We begin with the target, a DUF3077 domain-containing protein from Pseudomonas alcaligenes; the stretch used here may be one domain of it. One caution for everything that follows: nobody has measured any binding here, and every structure and every outcome is computed.

The target sequence: MPCPVSQKIFASVCESMQHAESIITPDATNYPDLMLRIAIEALARANRYAAAQGMADLGDLTGYSICMVEDFRGEMVAASRNSLPGRPAKVTLH

The starting design, a 70-residue minibinder: MSPREELLEDMEELFKFLLRAGRKNPRLRSFVFRWMEKMADRDEDLRKIVRRVLRRFIEEEEEEEEEEEE

In silico complex, binder last:
Amino acid sequence: MPCPVSQKIFASVCESMQHAESIITPDATNYPDLMLRIAIEALARANRYAAAQGMADLGDLTGYSICMVEDFRGEMVAASRNSLPGRPAKVTLH
Amino acid sequence: MSPREELLEDMEELFKFLLRAGRKNPRLRSFVFRWMEKMADRDEDLRKIVRRVLRRFIEEEEEEEEEEEE
């Protein structure tokens, strides 16, 4: 569920994360990916809020955080999909 | 509470949430430590938050060690 865009953006995101945890099947191999995707969404909104409030330092730091989390998420997703029995799933050799 | 303090509080909740989500996933946990280290390097307020989050995490580990010694 999307969080409301209000002054309590992160509180809403944290509540949504707790709700998602109670609803989502915890056996999913994509559970860490879902948590990271929610975190990226929260960070993206925080980045915009920091910019709107003139907090350039926190804007930079939240942007940095998005990049770090996205890079890590990509690594986890690849590992989760049996990413490399030797080569990535080829699509290009057609 | 100021907008800055609201953001910092929410960052703390994100760190704690991801550490909890990584309880049984060492890769996620290790990443969260690395992320927190980067944030603590860049901002004094985030450094204080990171120290608080790590203090709580260490307390939980010490509790587990105590139970094992029993």

So how does the starting design sit? The target offers a largely helical surface, rich in leucine, methionine, alanine and a few aromatics, with some acidic residues around it. The binder lays two helices against it. On helix 1, L7 reaches the target's F10, A46, A50, M55 and L58, while L14, F17 and L18 continue along the target's A39, A42, L43, M17 and M35. R4 pairs with the target's D57. On helix 2, L28 and F31 cover L36, M68, V69 and F72, and W35 meets L43, S65 and M68. Two acidic binder residues also sit close: D10 lies against the target's F10, and D43, in the loop after helix 2, is near D57.

From here we make changes in rounds, each one tried on the current lead, which for now is this starting design.

Round 1: D10F, E13R and D43N

Swapped into the current lead, the D10F, E13R and D43N changes together are predicted to boost binding to the target, by a plain margin. Positions 10 and 13 are on helix 1. D10 touches only the target's F10; the new F10 also reaches V13, C14, A42 and A46. E13 has almost no contact, whereas R13 lies against C14. In the loop, D43 faces the target's D57, like charge against like; N43 hydrogen-bonds to D57 and keeps its contact with L61. A plausible reason is that acidic groups are giving way to side chains that match their surroundings, but the three arrive together, so none can claim the credit. All three carry forward, and this is the new current lead.

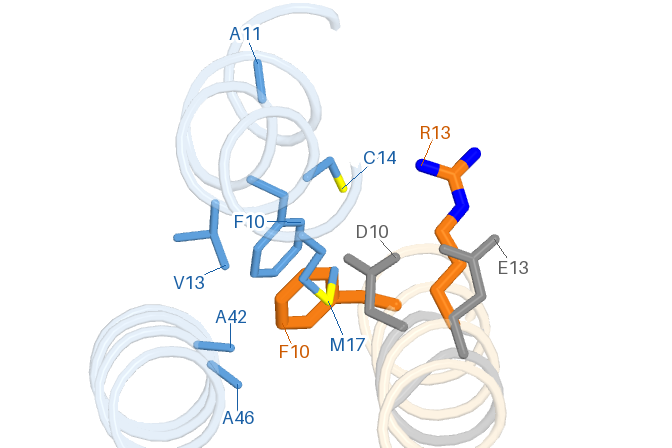
D10F and E13R beside the target's F10, V13, C14, A42 and A46, with the old side chains in gray, the new ones in orange and the target's residues in blue. Throughout, dashed lines are the polar contacts of just the one model drawn; the text counts only contacts that most of the models share.

Round 2: N25Y

The predicted affinity conferred by N25Y equals that of the current lead. Position 25 is in the loop between the first two helices, where N25 only grazes the target's P32 and M76. Y25 does more: it contacts Y31 and P32, and its side chain hydrogen-bonds to the backbone of the target's P26. Meanwhile the binder's R27 lets go of M76. Perhaps the gain and the loss offset each other at this edge of the interface. The lead stays as it is, with N25.

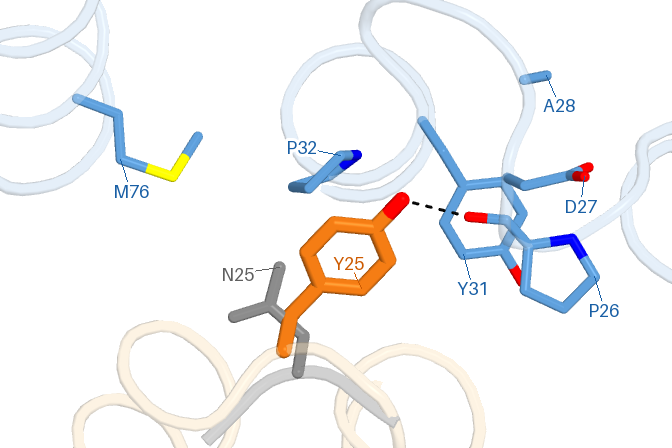
N25Y near the target's P26, Y31, P32 and M76.

Round 3: L14W

The L14W substitution is predicted to reduce affinity for the target, and by a large margin. L14 sits mid-helix 1, against the target's A39, A42 and L43. W14 keeps the two alanines, gives up L43, and spreads to M17 and I38. Nearby, E6 loses a hydrogen bond to Y49. So the tryptophan has plenty to touch, and still the design falls. The likely trouble is size: an indole is much bulkier than the leucine this spot was built around. We keep L14.

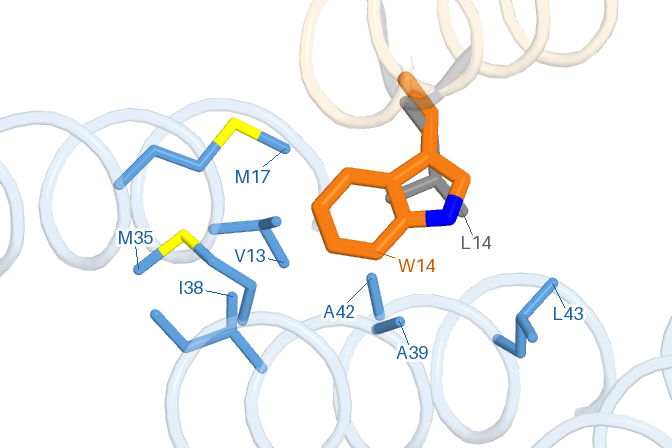
L14W against the target's M17, I38, A39, A42 and L43.

Round 4: F10V

Swapped into the current lead, the F10V change is not predicted to alter binding to the target. This is the helix 1 phenylalanine from the first round. V10 holds on to the target's F10 but loses V13, C14, A42 and A46, and elsewhere R27 and L46 each drop a contact. In return L18 picks up L36 and L28 picks up F72. The valine is smaller but still nonpolar, which may be why this greasy patch tolerates it. With no predicted gain, F10 stays in the lead.

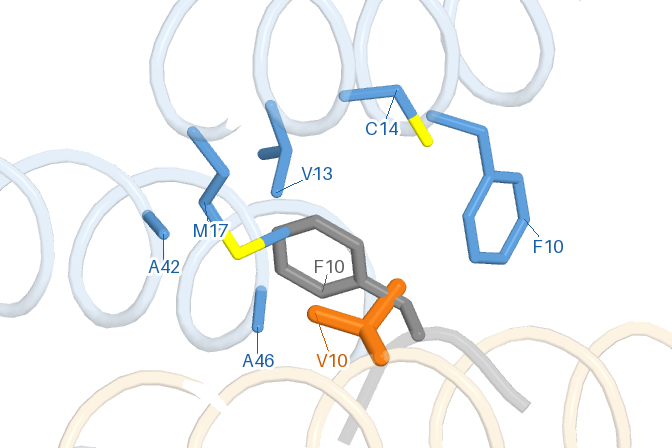
F10V facing the target's F10, V13, C14, A42 and A46.

Round 5: R42H

The predicted affinity conferred by R42H equals that of the current lead. R42 is at the far end of helix 2, lying along the target's L61 and Y64. H42 keeps L61 and loses Y64, and the neighbouring M39 loses Y64 too. The shorter ring evidently covers less, yet the prediction hardly moves; perhaps the contact with L61 is the part that counts here. R42 remains.

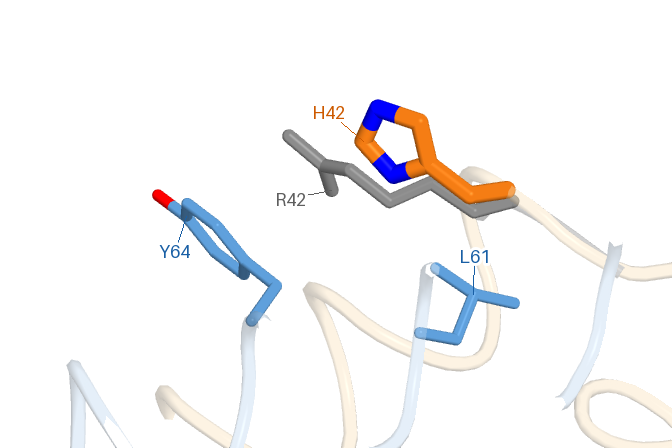
R42H beside the target's L61 and Y64.

Round 6: W35L

The W35L substitution is predicted to enhance affinity for the target, again by a plain margin. W35 is in the middle of helix 2, touching the target's L43, S65 and M68 and hydrogen-bonding to S65. L35 gives up the hydrogen bond and L43, and keeps S65 and M68. Around it, L28 gains M35 and F72 and R13 gains M17, while M11, L14 and L18 each lose a contact. On paper that is a mixed trade. One reading is that a compact nonpolar side chain suits this spot better than a bulky one, letting its neighbours settle. L35 carries forward in the new current lead.

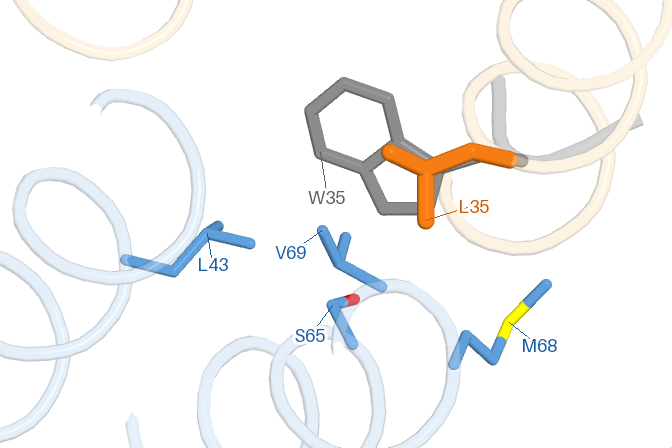
W35L over the target's L43, S65 and M68.

Round 7: R34P, L35F and L46I

Swapped into the current lead, the R34P, L35F and L46I changes together are predicted to impair binding to the target, plainly though not drastically. R34, on helix 2, only skims the target's M68 and F72, and P34 has no lasting contact at all. F35 keeps S65 and M68 and adds V69. I46, on helix 3, keeps L58 and adds L61. So two of the three positions gain contact, and the design still slips. Proline is a known helix breaker, which makes R34P a natural suspect, but the round can't separate it from the others. None of the three is kept.

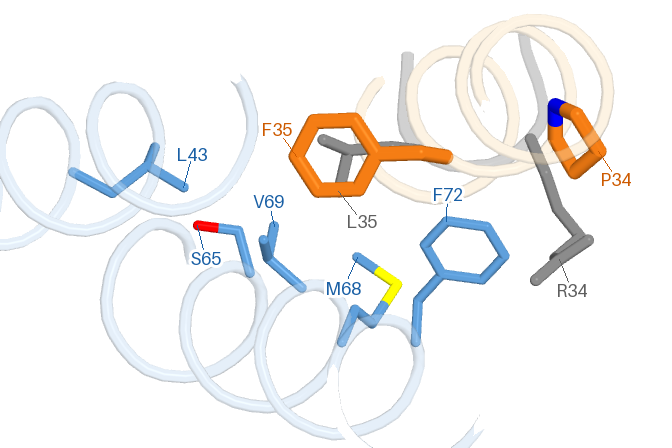
R34P and L35F near the target's S65, M68, V69 and F72.

Round 8: E70Q

The predicted affinity conferred by E70Q exceeds that of the current lead, by a plain margin. This one is odd. Position 70 is the very last residue, at the end of a long acidic tail, and neither E70 nor Q70 has a steady contact with the target. The change removes one negative charge, but the contacts don't explain why that should help, so we leave it unexplained. Q70 carries forward in the new current lead.

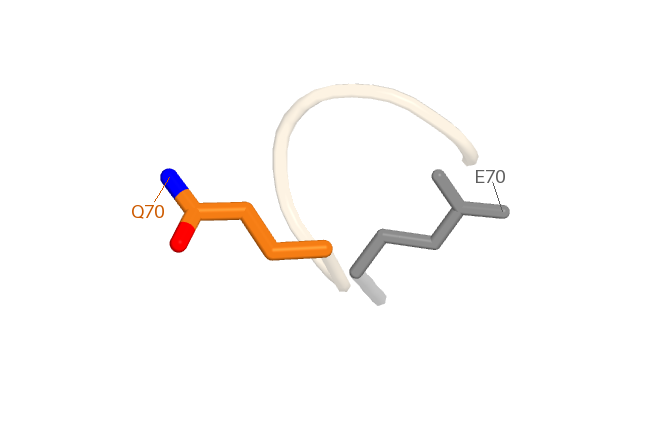
E70Q at the end of the binder's tail, with no target residue close enough to be drawn.

Round 9: F10D

The F10D substitution is predicted to reduce affinity for the target, and the drop is large. This puts the starting design's aspartate back on helix 1. F10 reaches the target's F10, V13, C14, A42 and A46; D10 keeps only F10. Nearby, R13 loses its salt bridge with the target's E21, and E6 loses a hydrogen bond to S6. The likely reason is charge: a carboxylate has little to gain among nonpolar side chains. Set this beside F10V, which holds level, and the patch seems to care more about greasiness than about an aromatic ring. F10 stays.

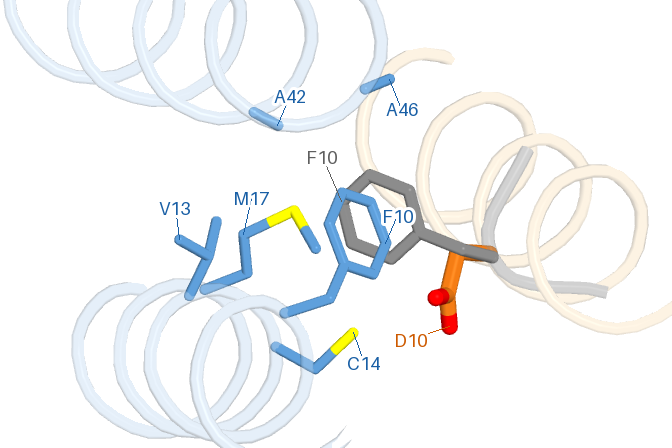
F10D facing the target's F10, V13, C14, A42 and A46.

Round 10: F17H

Swapped into the current lead, the F17H change is predicted to impair binding to the target, severely. F17 is on helix 1, surrounded by the target's M17, A20, E21, M35 and I38. H17 holds M17 and E21, touches Q18, and gains a hydrogen bond to E21, but A20, M35 and I38 are gone. R13 also loses its salt bridge with E21. Probably the more polar ring is a poor stand-in for phenylalanine on this nonpolar surface, and the new hydrogen bond doesn't make up for it. F17 stays.

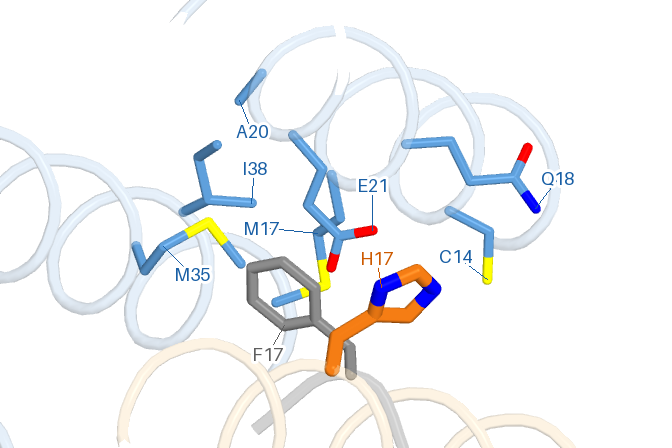
F17H among the target's M17, Q18, A20, E21, M35 and I38.

Round 11: L8A, F10Q and N25Q

The predicted affinity conferred by L8A, F10Q and N25Q together trails that of the current lead by a wide margin. On helix 1, L8 touches the target's L58, and A8 has no steady contact. Q10 keeps the target's F10 but loses V13, C14, A42 and A46. In the loop, Q25 rests on P32 a little more firmly than N25 does. Two nonpolar side chains are cut back or made polar at once, which probably hurts, though we can't say how much each contributes. All three are dropped.

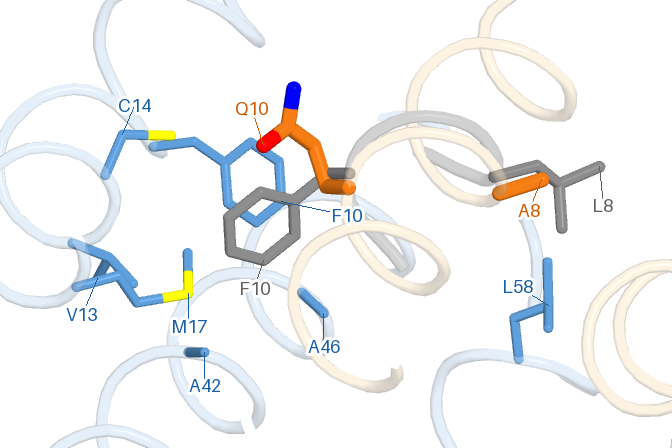
L8A and F10Q near the target's F10, V13, C14, A42, A46 and L58.

Round 12: L18Y

The L18Y substitution is predicted to reduce affinity for the target, by a large margin. L18, on helix 1, rests on the target's M35. Y18 keeps M35, adds A39, and its side chain hydrogen-bonds to the backbone of both. Locally that looks like a gain. But R13 loses M17 and its salt bridge with E21, and F17 loses A20. Perhaps the larger side chain costs its neighbours more than it earns. L18 stays.

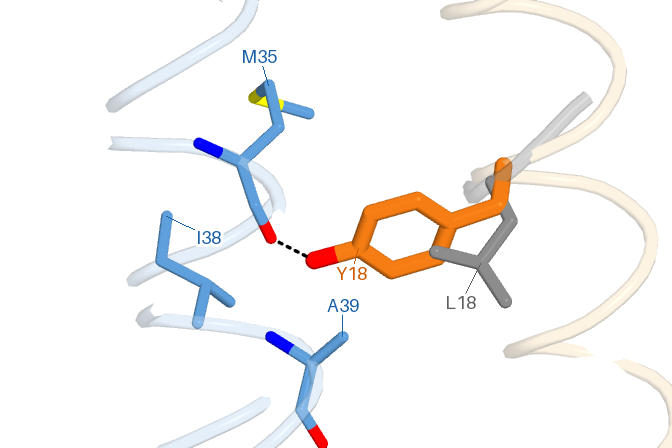
L18Y beside the target's M35 and A39.

Round 13: F17Q

Swapped into the current lead, the F17Q change is predicted to impair binding to the target, and again the loss is large. We are back at the helix 1 phenylalanine. Of the target's M17, A20, E21, M35 and I38, Q17 keeps only M17. R13 loses both M17 and its salt bridge with E21. M11, L14 and L18 each pick up a contact, without rescuing the prediction. A polar amide likely fits this nonpolar setting poorly. F17 stays.

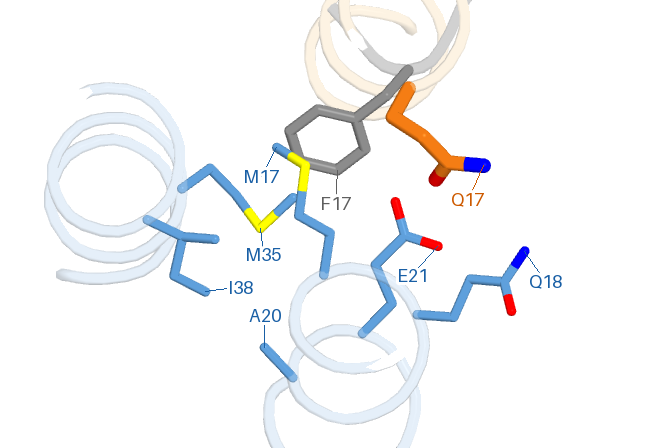
F17Q among the target's M17, A20, E21, M35 and I38.

Round 14: N43Q

The predicted affinity conferred by N43Q equals that of the current lead. Position 43 is the loop residue after helix 2, where N43 hydrogen-bonds to the target's D57. Q43 keeps that bond and adds contact with L58 and L61, while E6 loses its hydrogen bond to S6. The two side chains carry the same amide and differ by one carbon, so a similar result is reasonable. N43 stays.

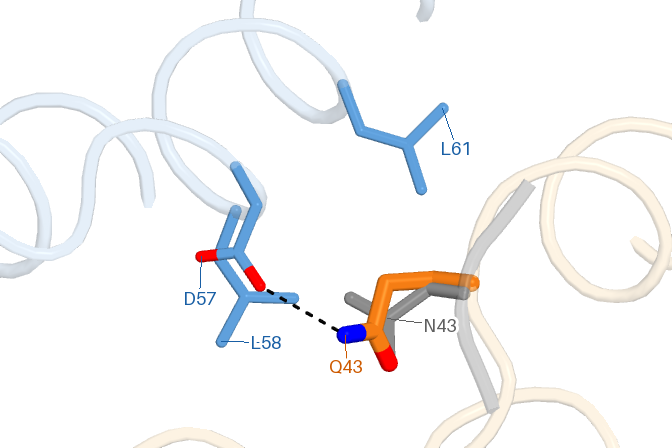
N43Q beside the target's D57, L58 and L61.

Round 15: F17L

The F17L substitution is predicted to reduce affinity for the target, by a large margin. This is the gentlest swap so far at position 17, one nonpolar side chain for another. Yet L17 touches only the target's M17, and A20, E21, M35 and I38 all drop away. R13 once more loses its salt bridge with E21. So being nonpolar doesn't seem to be enough here; the phenylalanine's larger size probably matters too. F17 stays.

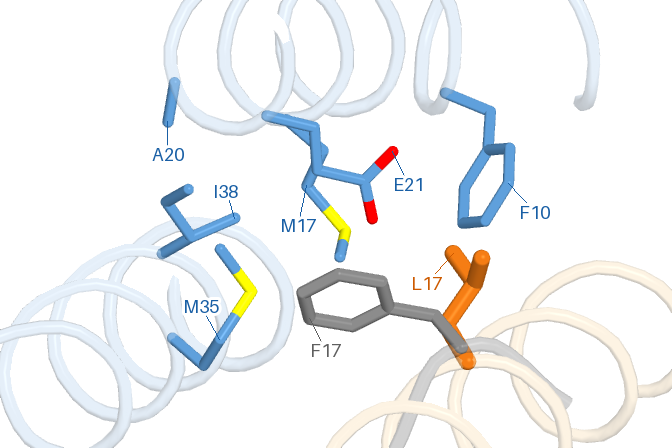
F17L among the target's M17, A20, E21, M35 and I38.

Round 16: L7K

Swapped into the current lead, the L7K change is predicted to impair binding to the target, severely. L7, near the start of helix 1, touches six target residues: F10, A46, Y49, A50, M55 and L58. K7 keeps only L58. The neighbours suffer as well, with P3 losing Y49 and Q53 and R4 losing M55. A positive charge probably sits badly in this mostly nonpolar pocket. L7 stays.

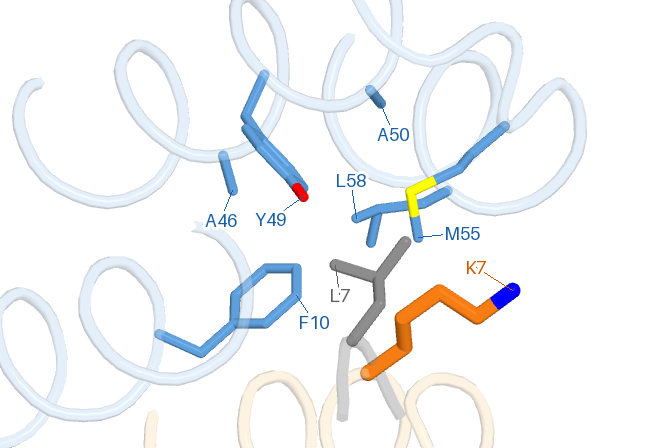
L7K in the pocket formed by the target's F10, A46, Y49, A50, M55 and L58.

Round 17: A21P

The predicted affinity conferred by A21P trails that of the current lead, by a plain margin. A21 is near the end of helix 1, touching the target's Y31 and M35. P21 touches the same two, and the only loss listed is L28's contact with F72. So the direct contacts say little. Proline can't supply the backbone hydrogen bond that a helix normally uses, so a strained helix is a fair guess. A21 stays.

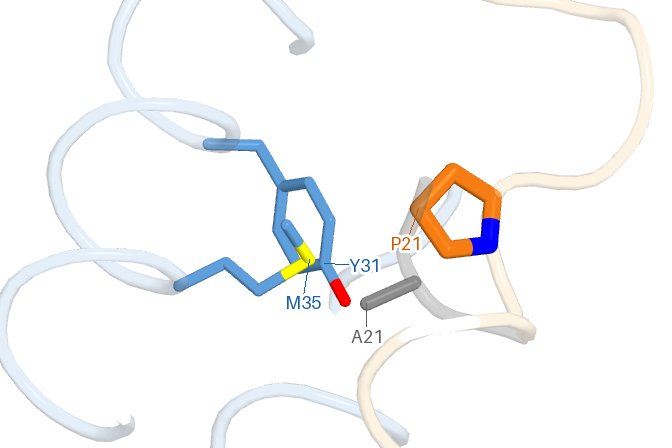
A21P beside the target's Y31 and M35.

Round 18: A21N, F31H and L35V

The A21N, F31H and L35V substitutions together are predicted to reduce affinity for the target, by a large margin. N21 keeps Y31 and M35, its side chain hydrogen-bonds to the target's E21 and Y31, and its backbone also bonds to Y31. On helix 2, F31 covers L36, M68, V69 and F72, but H31 keeps only F72. V35 keeps M68 and loses S65. The lost nonpolar cover on helix 2 is the likelier cause, though the three changes can't be told apart. All are dropped.

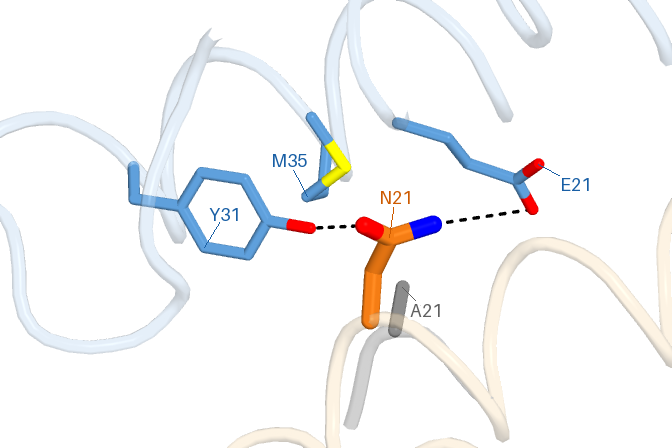
A21N beside the target's E21, Y31 and M35.

Round 19: L7I, L14I and N43M

Swapped into the current lead, the L7I, L14I and N43M changes together are predicted to impair binding to the target, plainly. I7 keeps Y49, A50 and L58 and loses F10, A46 and M55. I14 keeps the same two contacts as L14, A42 and L43. M43 touches D57, L58 and L61 but can't hydrogen-bond to D57 through its side chain as N43 does. Lost cover at position 7 and the lost polar match at 43 may both contribute; the round doesn't say which. The lead stands unchanged.

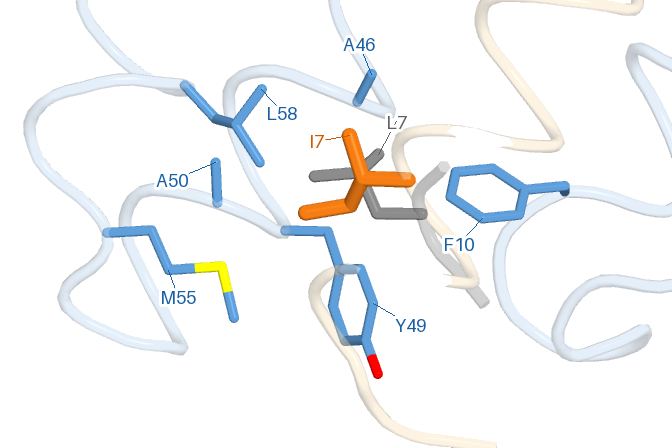
L7I in the pocket formed by the target's F10, A46, Y49, A50, M55 and L58.

Where we end up

The best design overall is the lead set in round 8. It carries D10F, E13R, D43N, W35L and E70Q, and its predicted affinity is far better than the starting design's.

The final design: MSPREELLEFMERLFKFLLRAGRKNPRLRSFVFRLMEKMADRNEDLRKIVRRVLRRFIEEEEEEEEEEEQ

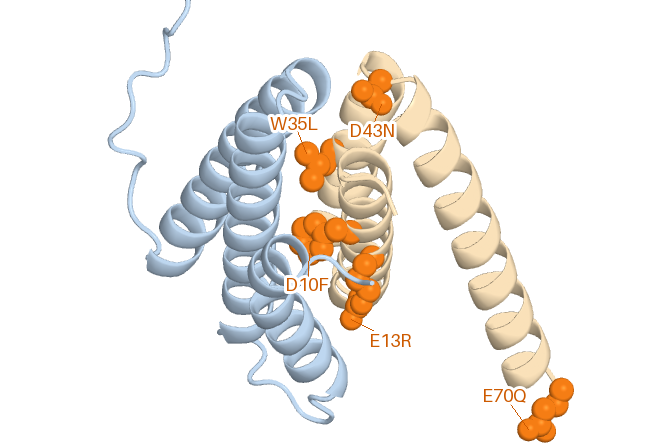
The whole final complex, with the target in pale blue, the binder in pale orange and the side chains that differ from the start as orange spheres.

What this target wants from a binder

The predictions favor a nonpolar stripe along helix 1. Position 17 is the strictest: phenylalanine spans the target's M17, A20, M35 and I38, and histidine, glutamine and leucine all fall far behind. Position 7 wants leucine in its pocket and does badly with lysine. Position 10 accepts phenylalanine or valine, but not aspartate; glutamine fails there only in company. Positions 14 and 18 favor leucine over a bulkier aromatic, even one that finds new contacts.

On helix 2, leucine beats tryptophan at position 35, and F31 offers broad nonpolar cover, though its one replacement was never tested alone.

At the rim, polarity pays where it has a partner. An amide at position 43, asparagine or glutamine, suits the target's D57. R13 can pair with E21, though its own share of the gain was never isolated. Positions 25 and 42 look forgiving, with N25Y and R42H both level.

What to avoid: charge in the nonpolar pockets, oversized side chains at 14 and 18, and proline at 21, with proline at 34 also under suspicion. And don't judge a change by its new contacts alone. Several changes here gain some and still lose ground, while E70Q gains none and is predicted to help, for reasons the contacts don't show.